The target is an ATP-citrate synthase/succinyl-CoA ligase C-terminal domain-containing protein from a Nitrososphaerota archaeon.

Target sequence: MEDAARMASGFVKGKRTGARPFSDSESRVMSLAQSESSGMSKKQRYIRGLYSGGTLCYESQVVLSPLIGEVFSNAPLKPEGRIEDANVSRENTCVDMGSEEFVVGRPHPMIDYSLRKNRILQEARDPETAVVLLDVVLGYGSNEDPARELRPTIVSAKKLAGAGGRYLSVVASIIGTREDPQDIHKQAKELASAGVVLMPSNAQAARFAALVASKGAVGRKLFGNGR

The site centres on the target helix carrying T55, Y58, E59 and V62. Around it lie D96, a hydrophobic patch at V137 and I175, and a loop containing the charged run R178, E179 and D180. An 86-residue minibinder meets this surface with its first, third and fourth helices.

Starting binder: GPPAGNMTRKEKIKAIFEMFRELDKLTLKEAKKMVAAFAKRIGDDPEKVREFEKELDRRVALAEKKGLTIAELSPMINVMFQVLLQ

Modelled complex:
Amino acid sequence: MEDAARMASGFVKGKRTGARPFSDSESRVMSLAQSESSGMSKKQRYIRGLYSGGTLCYESQVVLSPLIGEVFSNAPLKPEGRIEDANVSRENTCVDMGSEEFVVGRPHPMIDYSLRKNRILQEARDPETAVVLLDVVLGYGSNEDPARELRPTIVSAKKLAGAGGRYLSVVASIIGTREDPQDIHKQAKELASAGVVLMPSNAQAARFAALVASKGAVGRKLFGNGR
Amino acid sequence: GPPAGNMTRKEKIKAIFEMFRELDKLTLKEAKKMVAAFAKRIGDDPEKVREFEKELDRRVALAEKKGLTIAELSPMINVMFQVLLQ
């Protein structure tokens, strides 16, 4: 956790040899990505990012677009990327679940996980889904135990994909500090026990999701510029 | 200057993201001032702006005590903006 925070500052500045795309070594990241993709069917092609709010959804689109091309969204970078129905993913999709169509009459998605849990299951039923990509938000005013909310749904989603001869990768970043009341280490341990791959930042989670969904192909873009 | 209330949610999100790109160039003290000013400019609910300011003060004070950089603090500042926007 602390290592990731220190390395994140280096990524923003873009050093002479390029910012490191990950806190961990290239070889470990590639091995993990291969492990995540090895059980996938050939139909599994797409990233489905499900975000509690707009800024991480926006960041993920900025990170993903140069790696994988078009990313669709209910809050797209460009008008051409707009999905017609926010409840129906198209190819690589990032969904801002903090947008008006999701929050009318409901608490904010960082408090009320019900819609995101339902969407995780919906994406798991889609044979083209390779990676579900999530933010997990800690802090005062957010859900008191996000891992408890998410873990049973993630286990069910992975079982559902497995029953269809697929492997669903779930990749996440935990947005929080050790000073947050939810206990970031407990949250990480519980999510990891459900098979979630945790990355130290939203940007690294997005990059890792691209590596998994592309079956390693984007590795040249990620590691060639940085090294 | 332009009226504070004319930004859409999408415009606010884009502006917040662009602010974060500039934020990493600043010291904690400079960043606190920029973030506070930005929150006042985009926040529609004065009570939420006041709550934002209290949490920002708390988080910056903690970062100073623990030796955290602005880059390490910025993900939580982003969450605070999401609360501000609803």

All structures and outcomes described here are computed by a model, and none was measured in an experiment. Each variant makes one replacement in the incumbent, the best binder so far, and is compared with it.

## F17→L

Binder F17, in helix 1, rests against the target's Y58, E59 and V62. Can leucine do the same job?

The variant ranks worse, and the starting design stays. L17 keeps only the Y58 contact, and the binder shifts, bringing its E55 against the target's Y140. Leucine probably lacks the reach to cover the surface that the ring spans.

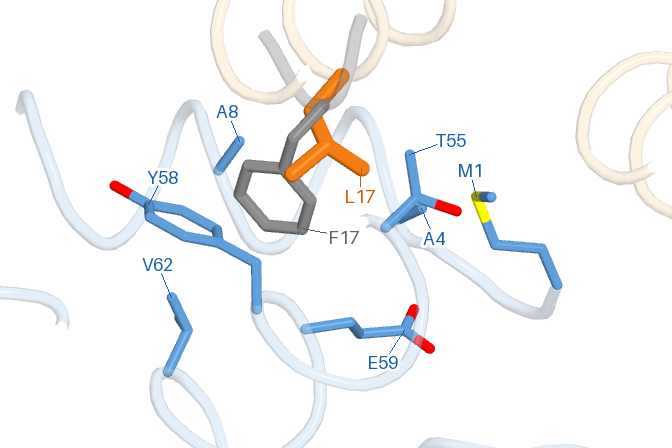
F17→L near target Y58, E59 and V62, with the old side chain in gray, the new one in orange and target residues in blue. Dashes in these pictures mark polar contacts in a single prediction; a bond that most other predictions lack is treated as absent in the text.

## L62→K

In helix 3, binder L62 lies against the target's acidic E179. What does a positive charge do here?

It ranks about the same and is not kept. In a shifted pose, K62 retains the packing and forms a salt bridge with E179, as does binder K66. These charge pairs may only repay the cost of taking the charges away from water.

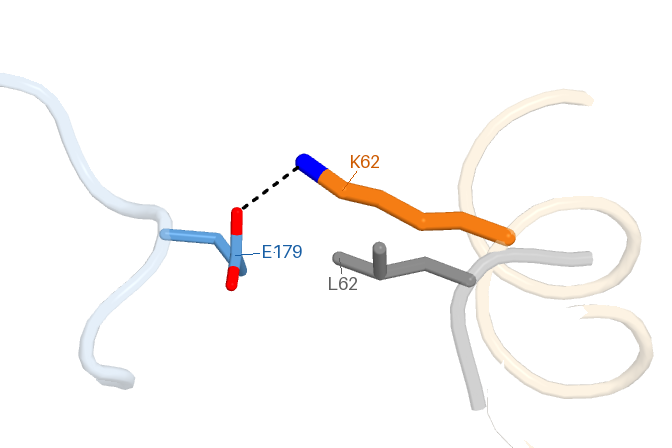
L62→K beside target E179.

## K66→A

Binder K66 only grazes the target's E179. Does trimming it to alanine matter?

Predicted binding is essentially unchanged, so lysine stays. A66 makes marginal contact with the target's R178 and E179, and binder L62 comes off E179. Neither side chain's hold on E179 seems to count for much in this design.

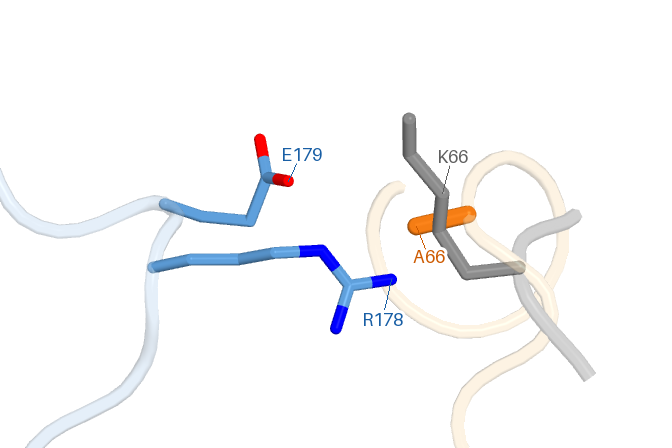
K66→A near target R178 and E179.

## N78→Y

Binder N78, in helix 4, hydrogen-bonds to the target's T55. How does a much larger tyrosine fare?

It scores far above the starting design and becomes the incumbent. Y78 has backbone-mediated hydrogen bonding with T55 and packs against the target's T55, L56 and E59. The binder also repositions: its K10 bonds to the backbone of target L77, its E72 pairs with target R178, and its V79 meets target L56. The ring likely fills space that asparagine left open, though the gain may also come from those other contacts.

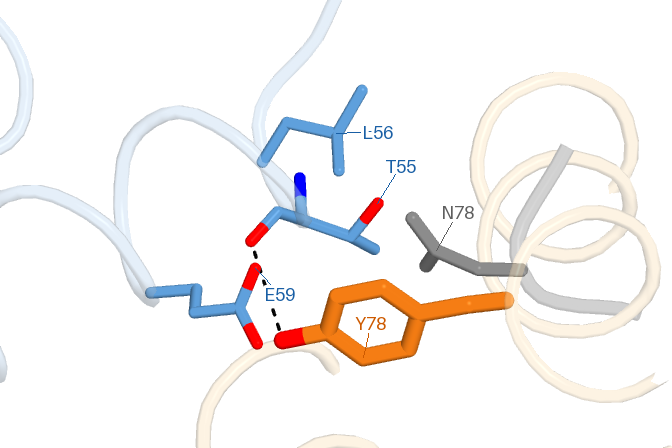
N78→Y with target T55, L56 and E59.

## K10→R

Binder K10 now hydrogen-bonds to the backbone of the target's P76 and L77. Is arginine any different?

The replacement is predicted to improve binding and is carried forward alongside Y78. R10 has the same backbone partners, while binder R21 gains contact with target S9 and binder L68 with target T177. Arginine's broad guanidinium group may suit backbone carbonyls better, but the local contacts alone do not explain the gain.

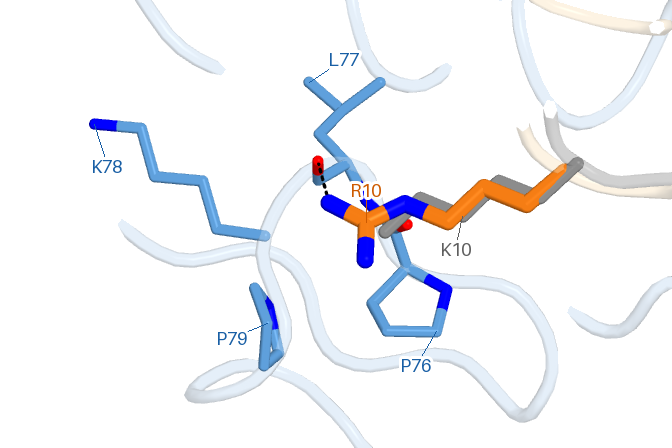
K10→R beside the target loop from P76 to P79.

## P75→G

Binder P75, in helix 4, just brushes the target's M1 and I175. What happens with glycine in its place?

The variant ranks far worse. G75 has only faint contact with target A8 and I175, and the binder moves. Its F20 and Q82 find new packing, but its R21, R59 and L62 lose the target's S9, D180 and E179, respectively. Proline restricts the backbone and glycine frees it, so P75 may help hold the binder in shape.

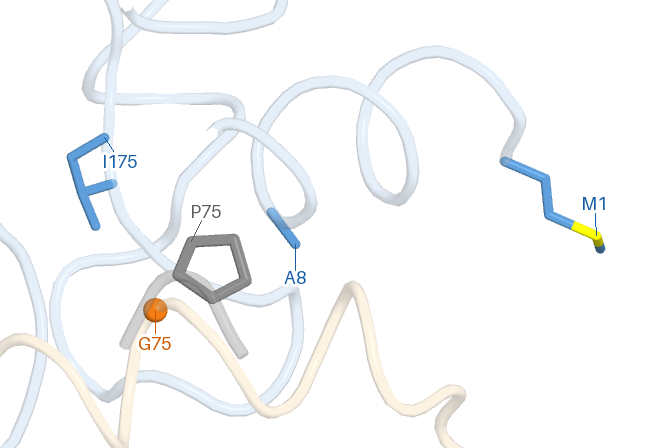
P75→G near target M1, A8 and I175.

## Q82→E

Binder Q82 hydrogen-bonds to the target's S52 and T55 and sits against G53 and T55. Can glutamate, similar in shape but charged, stand in?

It is expected to reduce affinity sharply. E82 bonds to target T55 and the backbone of G54 and T55, and touches G53 and M110, but loses S52. The pose changes, and binder R21, R59 and L62 again lose their partners. A plausible reason is that partly burying a charge costs more than the new bonds return.

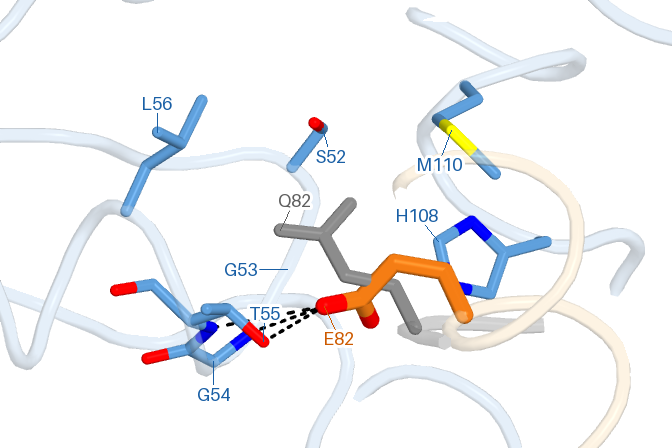
Q82→E among target S52, G53, G54, T55 and M110.

## R59→Q

Binder R59, in helix 3, forms a salt bridge with the target's D180. Will neutral glutamine serve?

The variant scores far below the incumbent. The model cannot place it reliably, so there are no new contacts to interpret. Glutamine is shorter and uncharged, making loss of the salt bridge the likely cause.

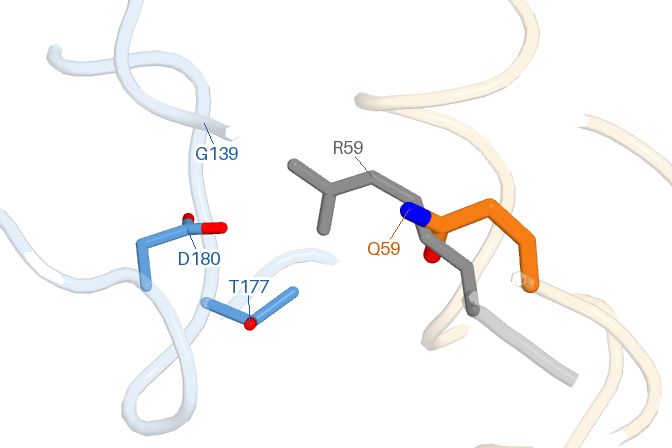
R59→Q near target G139, T177 and D180.

## E72→L

In helix 4, binder E72 pairs with the target's positively charged R178. What if it becomes a hydrophobic leucine?

This is predicted to destabilize the complex severely, and no dependable arrangement emerges. Leucine cannot complement arginine's charge, which suggests that the ion pair helps secure the binder to this loop.

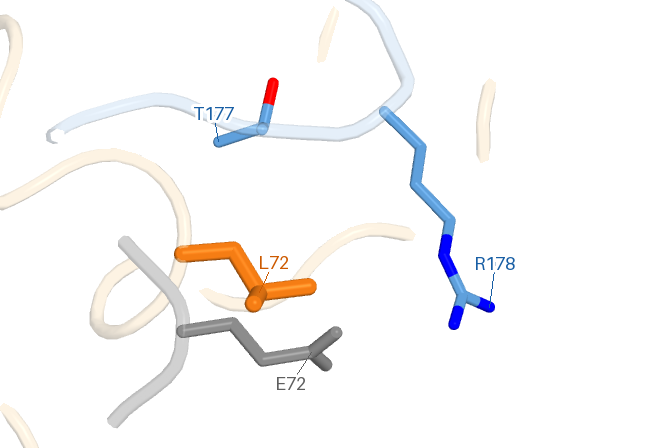
E72→L beside target T177 and R178.

## R59→N

The incumbent still bridges from its R59 to the target's D180. How does asparagine compare?

It ranks far worse. N59 makes no consistent contact with the target, and as the binder shifts, its R21, L62 and L68 leave target S9, E179 and T177. As with glutamine, a neutral amide apparently cannot supply arginine's combination of charge and reach.

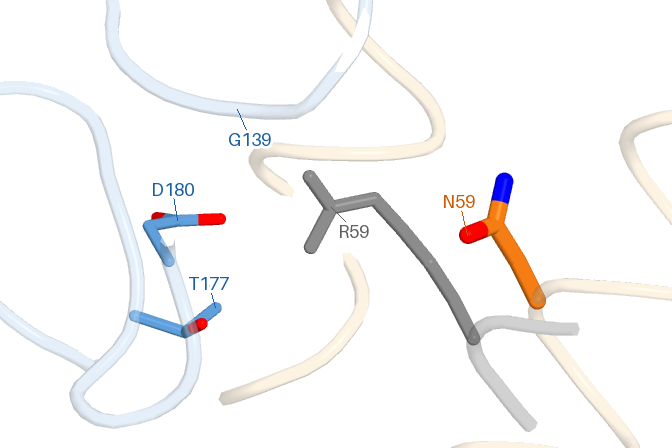
R59→N with target G139, T177 and D180.

## L68→Q

L68, in a binder loop, nestles against the target's T177 and R178. Does polar glutamine suit this spot?

The replacement is predicted to impair binding greatly. Q68 merely skims target E179. The displaced binder picks up contacts, including a salt bridge from its K66 to E179, but loses those of its R21, R59 and L62. Leucine probably fits the nonpolar parts of T177 and R178 better than an amide does.

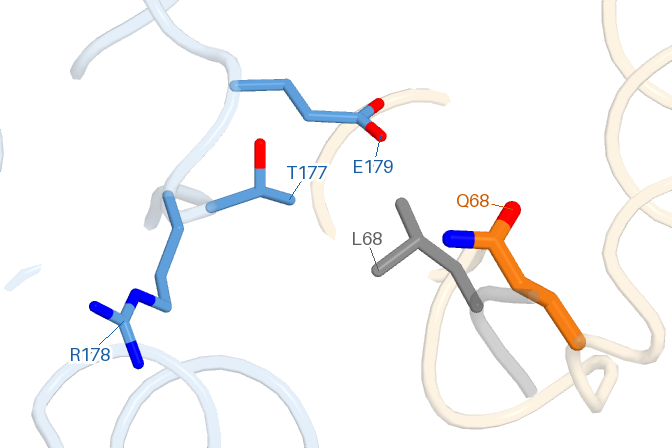
L68→Q beside target T177, R178 and E179.

## L62→R

Binder L62 still leans on the target's E179. Lysine made little difference in the starting design, so what does arginine do in the incumbent?

It scores far below leucine. R62 and binder K66 both form salt bridges with E179, but the pose moves, separating binder R59 from target D180 and binder R21 from target S9. The new pairs may pull the binder out of a better arrangement. Because lysine was tried in an earlier design, the contrast could reflect either the side chain or its setting.

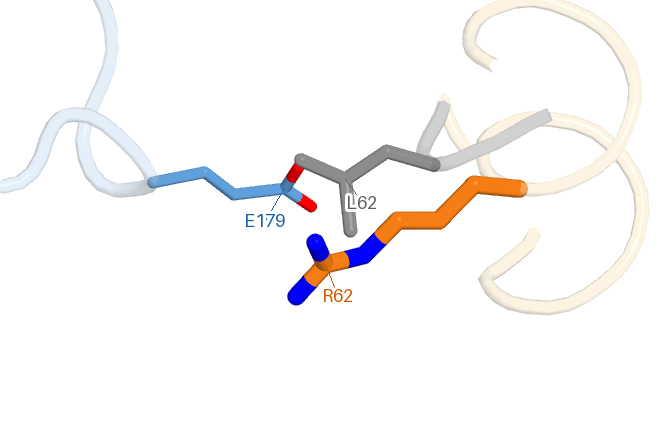
L62→R next to target E179.

## Q82→R

Binder Q82 offers a neutral amide to the target's S52 and T55, close against G53. What about a positively charged arginine?

Predicted affinity falls steeply, and the modelled pose is too uncertain to read. Taken with the glutamate variant, this suggests a snug polar site that prefers a neutral partner to either charge. Arginine's length may add crowding.

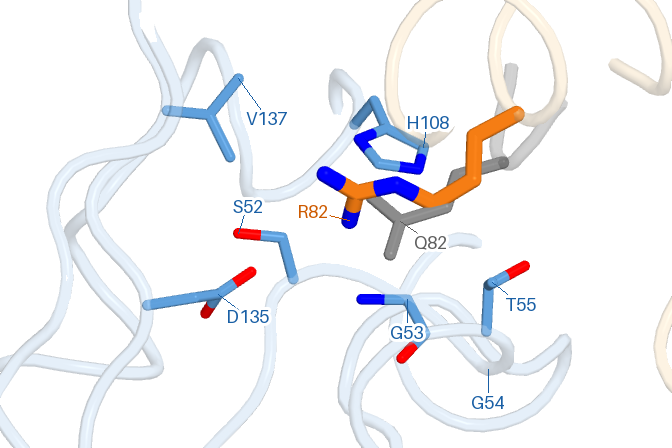
Q82→R near target S52, G53, T55, H108 and D135.

## Y78→H

Binder Y78 hydrogen-bonds with the target's T55 and covers T55, L56 and E59. Is histidine's smaller ring enough?

The variant ranks far worse. H78 still bonds to T55 and touches T55 and L56, but no longer packs against E59. The binder shifts, so that its V83 meets target M110 while its R21 and L68 lose their contacts. Tyrosine's length appears to matter, since both histidine and asparagine bond to T55 without matching it.

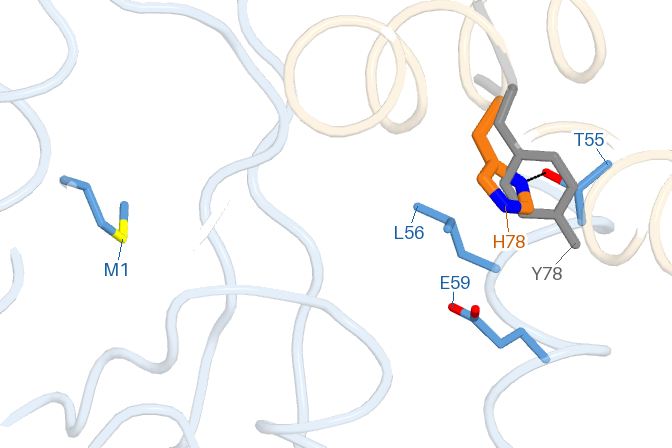
Y78→H with target T55, L56 and E59.

## K14→W

Binder K14, in helix 1, lies against the ring of the target's Y58. How does tryptophan do beside that ring?

It is predicted to destabilize the complex strongly. No trustworthy pose results, so contacts cannot explain why. A bulky, rigid ring may not fit where a flexible lysine does.

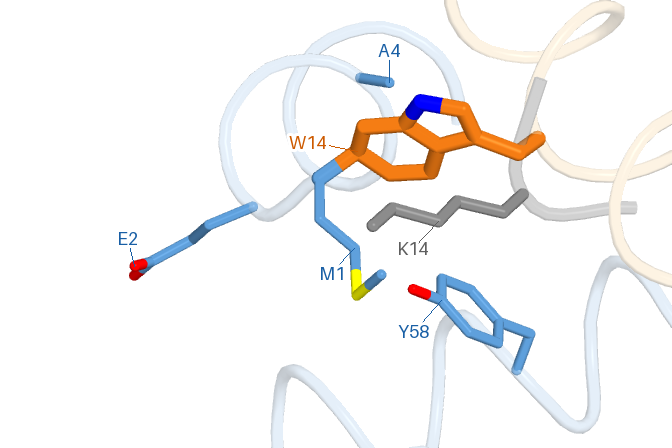
K14→W near target M1, E2, A4 and Y58.

## K14→E

What if binder K14, resting on target Y58, has its charge reversed instead?

The variant scores far below the incumbent. E14 hardly reaches Y58, binder F17 loses target V62, and binder Y78 loses its packing on target T55 and its bond to that residue's backbone. Glutamate offers less hydrocarbon to lay against the ring, and losing that support may loosen other contacts.

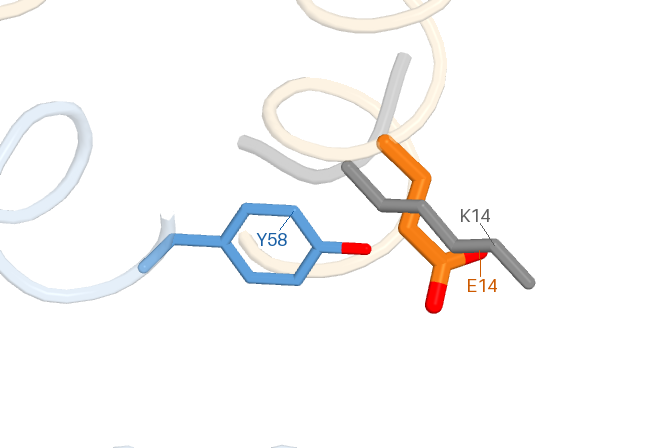
K14→E beside target Y58.

## L62→W

Binder L62 presents a medium-sized nonpolar surface to the target's E179. What does the larger surface of tryptophan bring?

It is expected to reduce affinity greatly. W62 still touches E179, but the binder repositions. Despite new packing by its R9, F20 and P75, its R10 loses the backbone of target P76 and L77, and its R21 leaves target S9. Extra bulk in helix 3 may tilt helix 1 away from those partners.

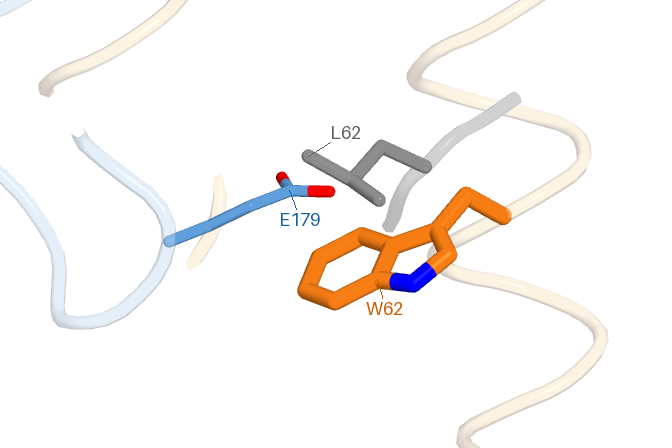
L62→W next to target E179.

## K14→F

Can phenylalanine, a smaller aromatic than tryptophan, take over binder K14's contact with target Y58?

It ranks far worse, and the model finds no reliable placement. With both aromatics and glutamate falling short, the position seems to favor lysine's slender chain, its positive charge, or both.

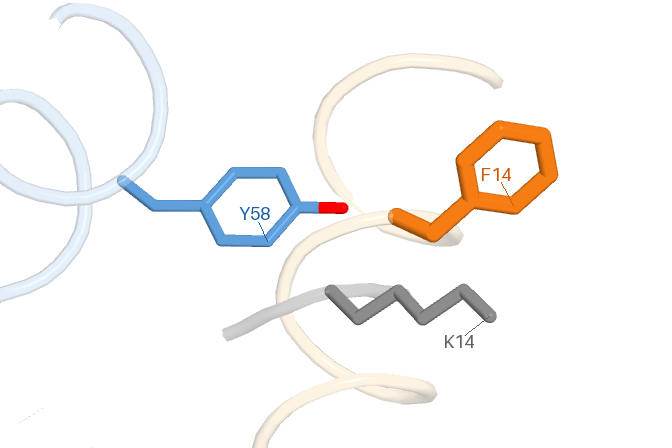
K14→F beside target Y58.

## What the predictions favor

The best design carries N78→Y and K10→R. It ranks far better than the start, and its interface is predicted with confidence.

Final binder: GPPAGNMTRREKIKAIFEMFRELDKLTLKEAKKMVAAFAKRIGDDPEKVREFEKELDRRVALAEKKGLTIAELSPMIYVMFQVLLQ

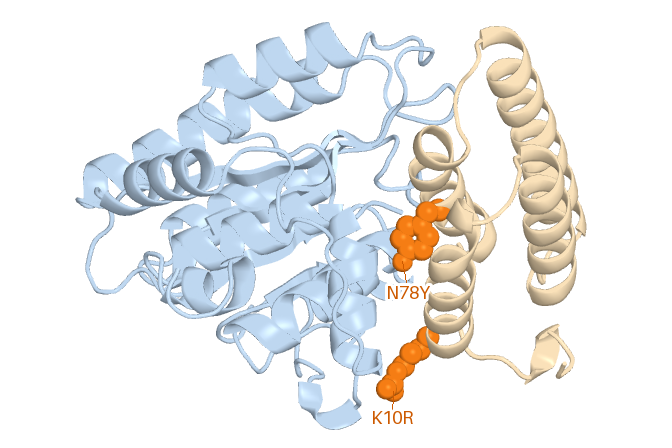
The final complex, with the target in pale blue, the binder in pale orange and the side chains that differ from the start as orange spheres.

Along the target's central helix, the predictions favor aromatic packing from binder Y78 over T55, L56 and E59, and from binder F17 over Y58, E59 and V62. They also favor lysine at binder position 14 against target Y58, neutral glutamine at 82 beside target S52 and T55, and arginine at 10 facing the backbone of target P76 and L77. Binder R9 pairs with target D96, and binder I13, M76 and V79 add hydrophobic packing, though no variant tests these.

At the target's charged loop, the preferred binder has R59 opposite D180, E72 opposite R178 and a nonpolar L68 against T177 and R178. Binder P75 appears worth keeping despite its slight contact.

The predictions argue against smaller side chains at binder positions 17 and 78, charge at 82, aromatics or glutamate at 14, glycine at 75, arginine or tryptophan at 62, a polar amide at 68, and loss of charge at 59 or 72. Several poorly ranked variants gain a local contact while losing others far away, so a replacement is best judged across the whole interface.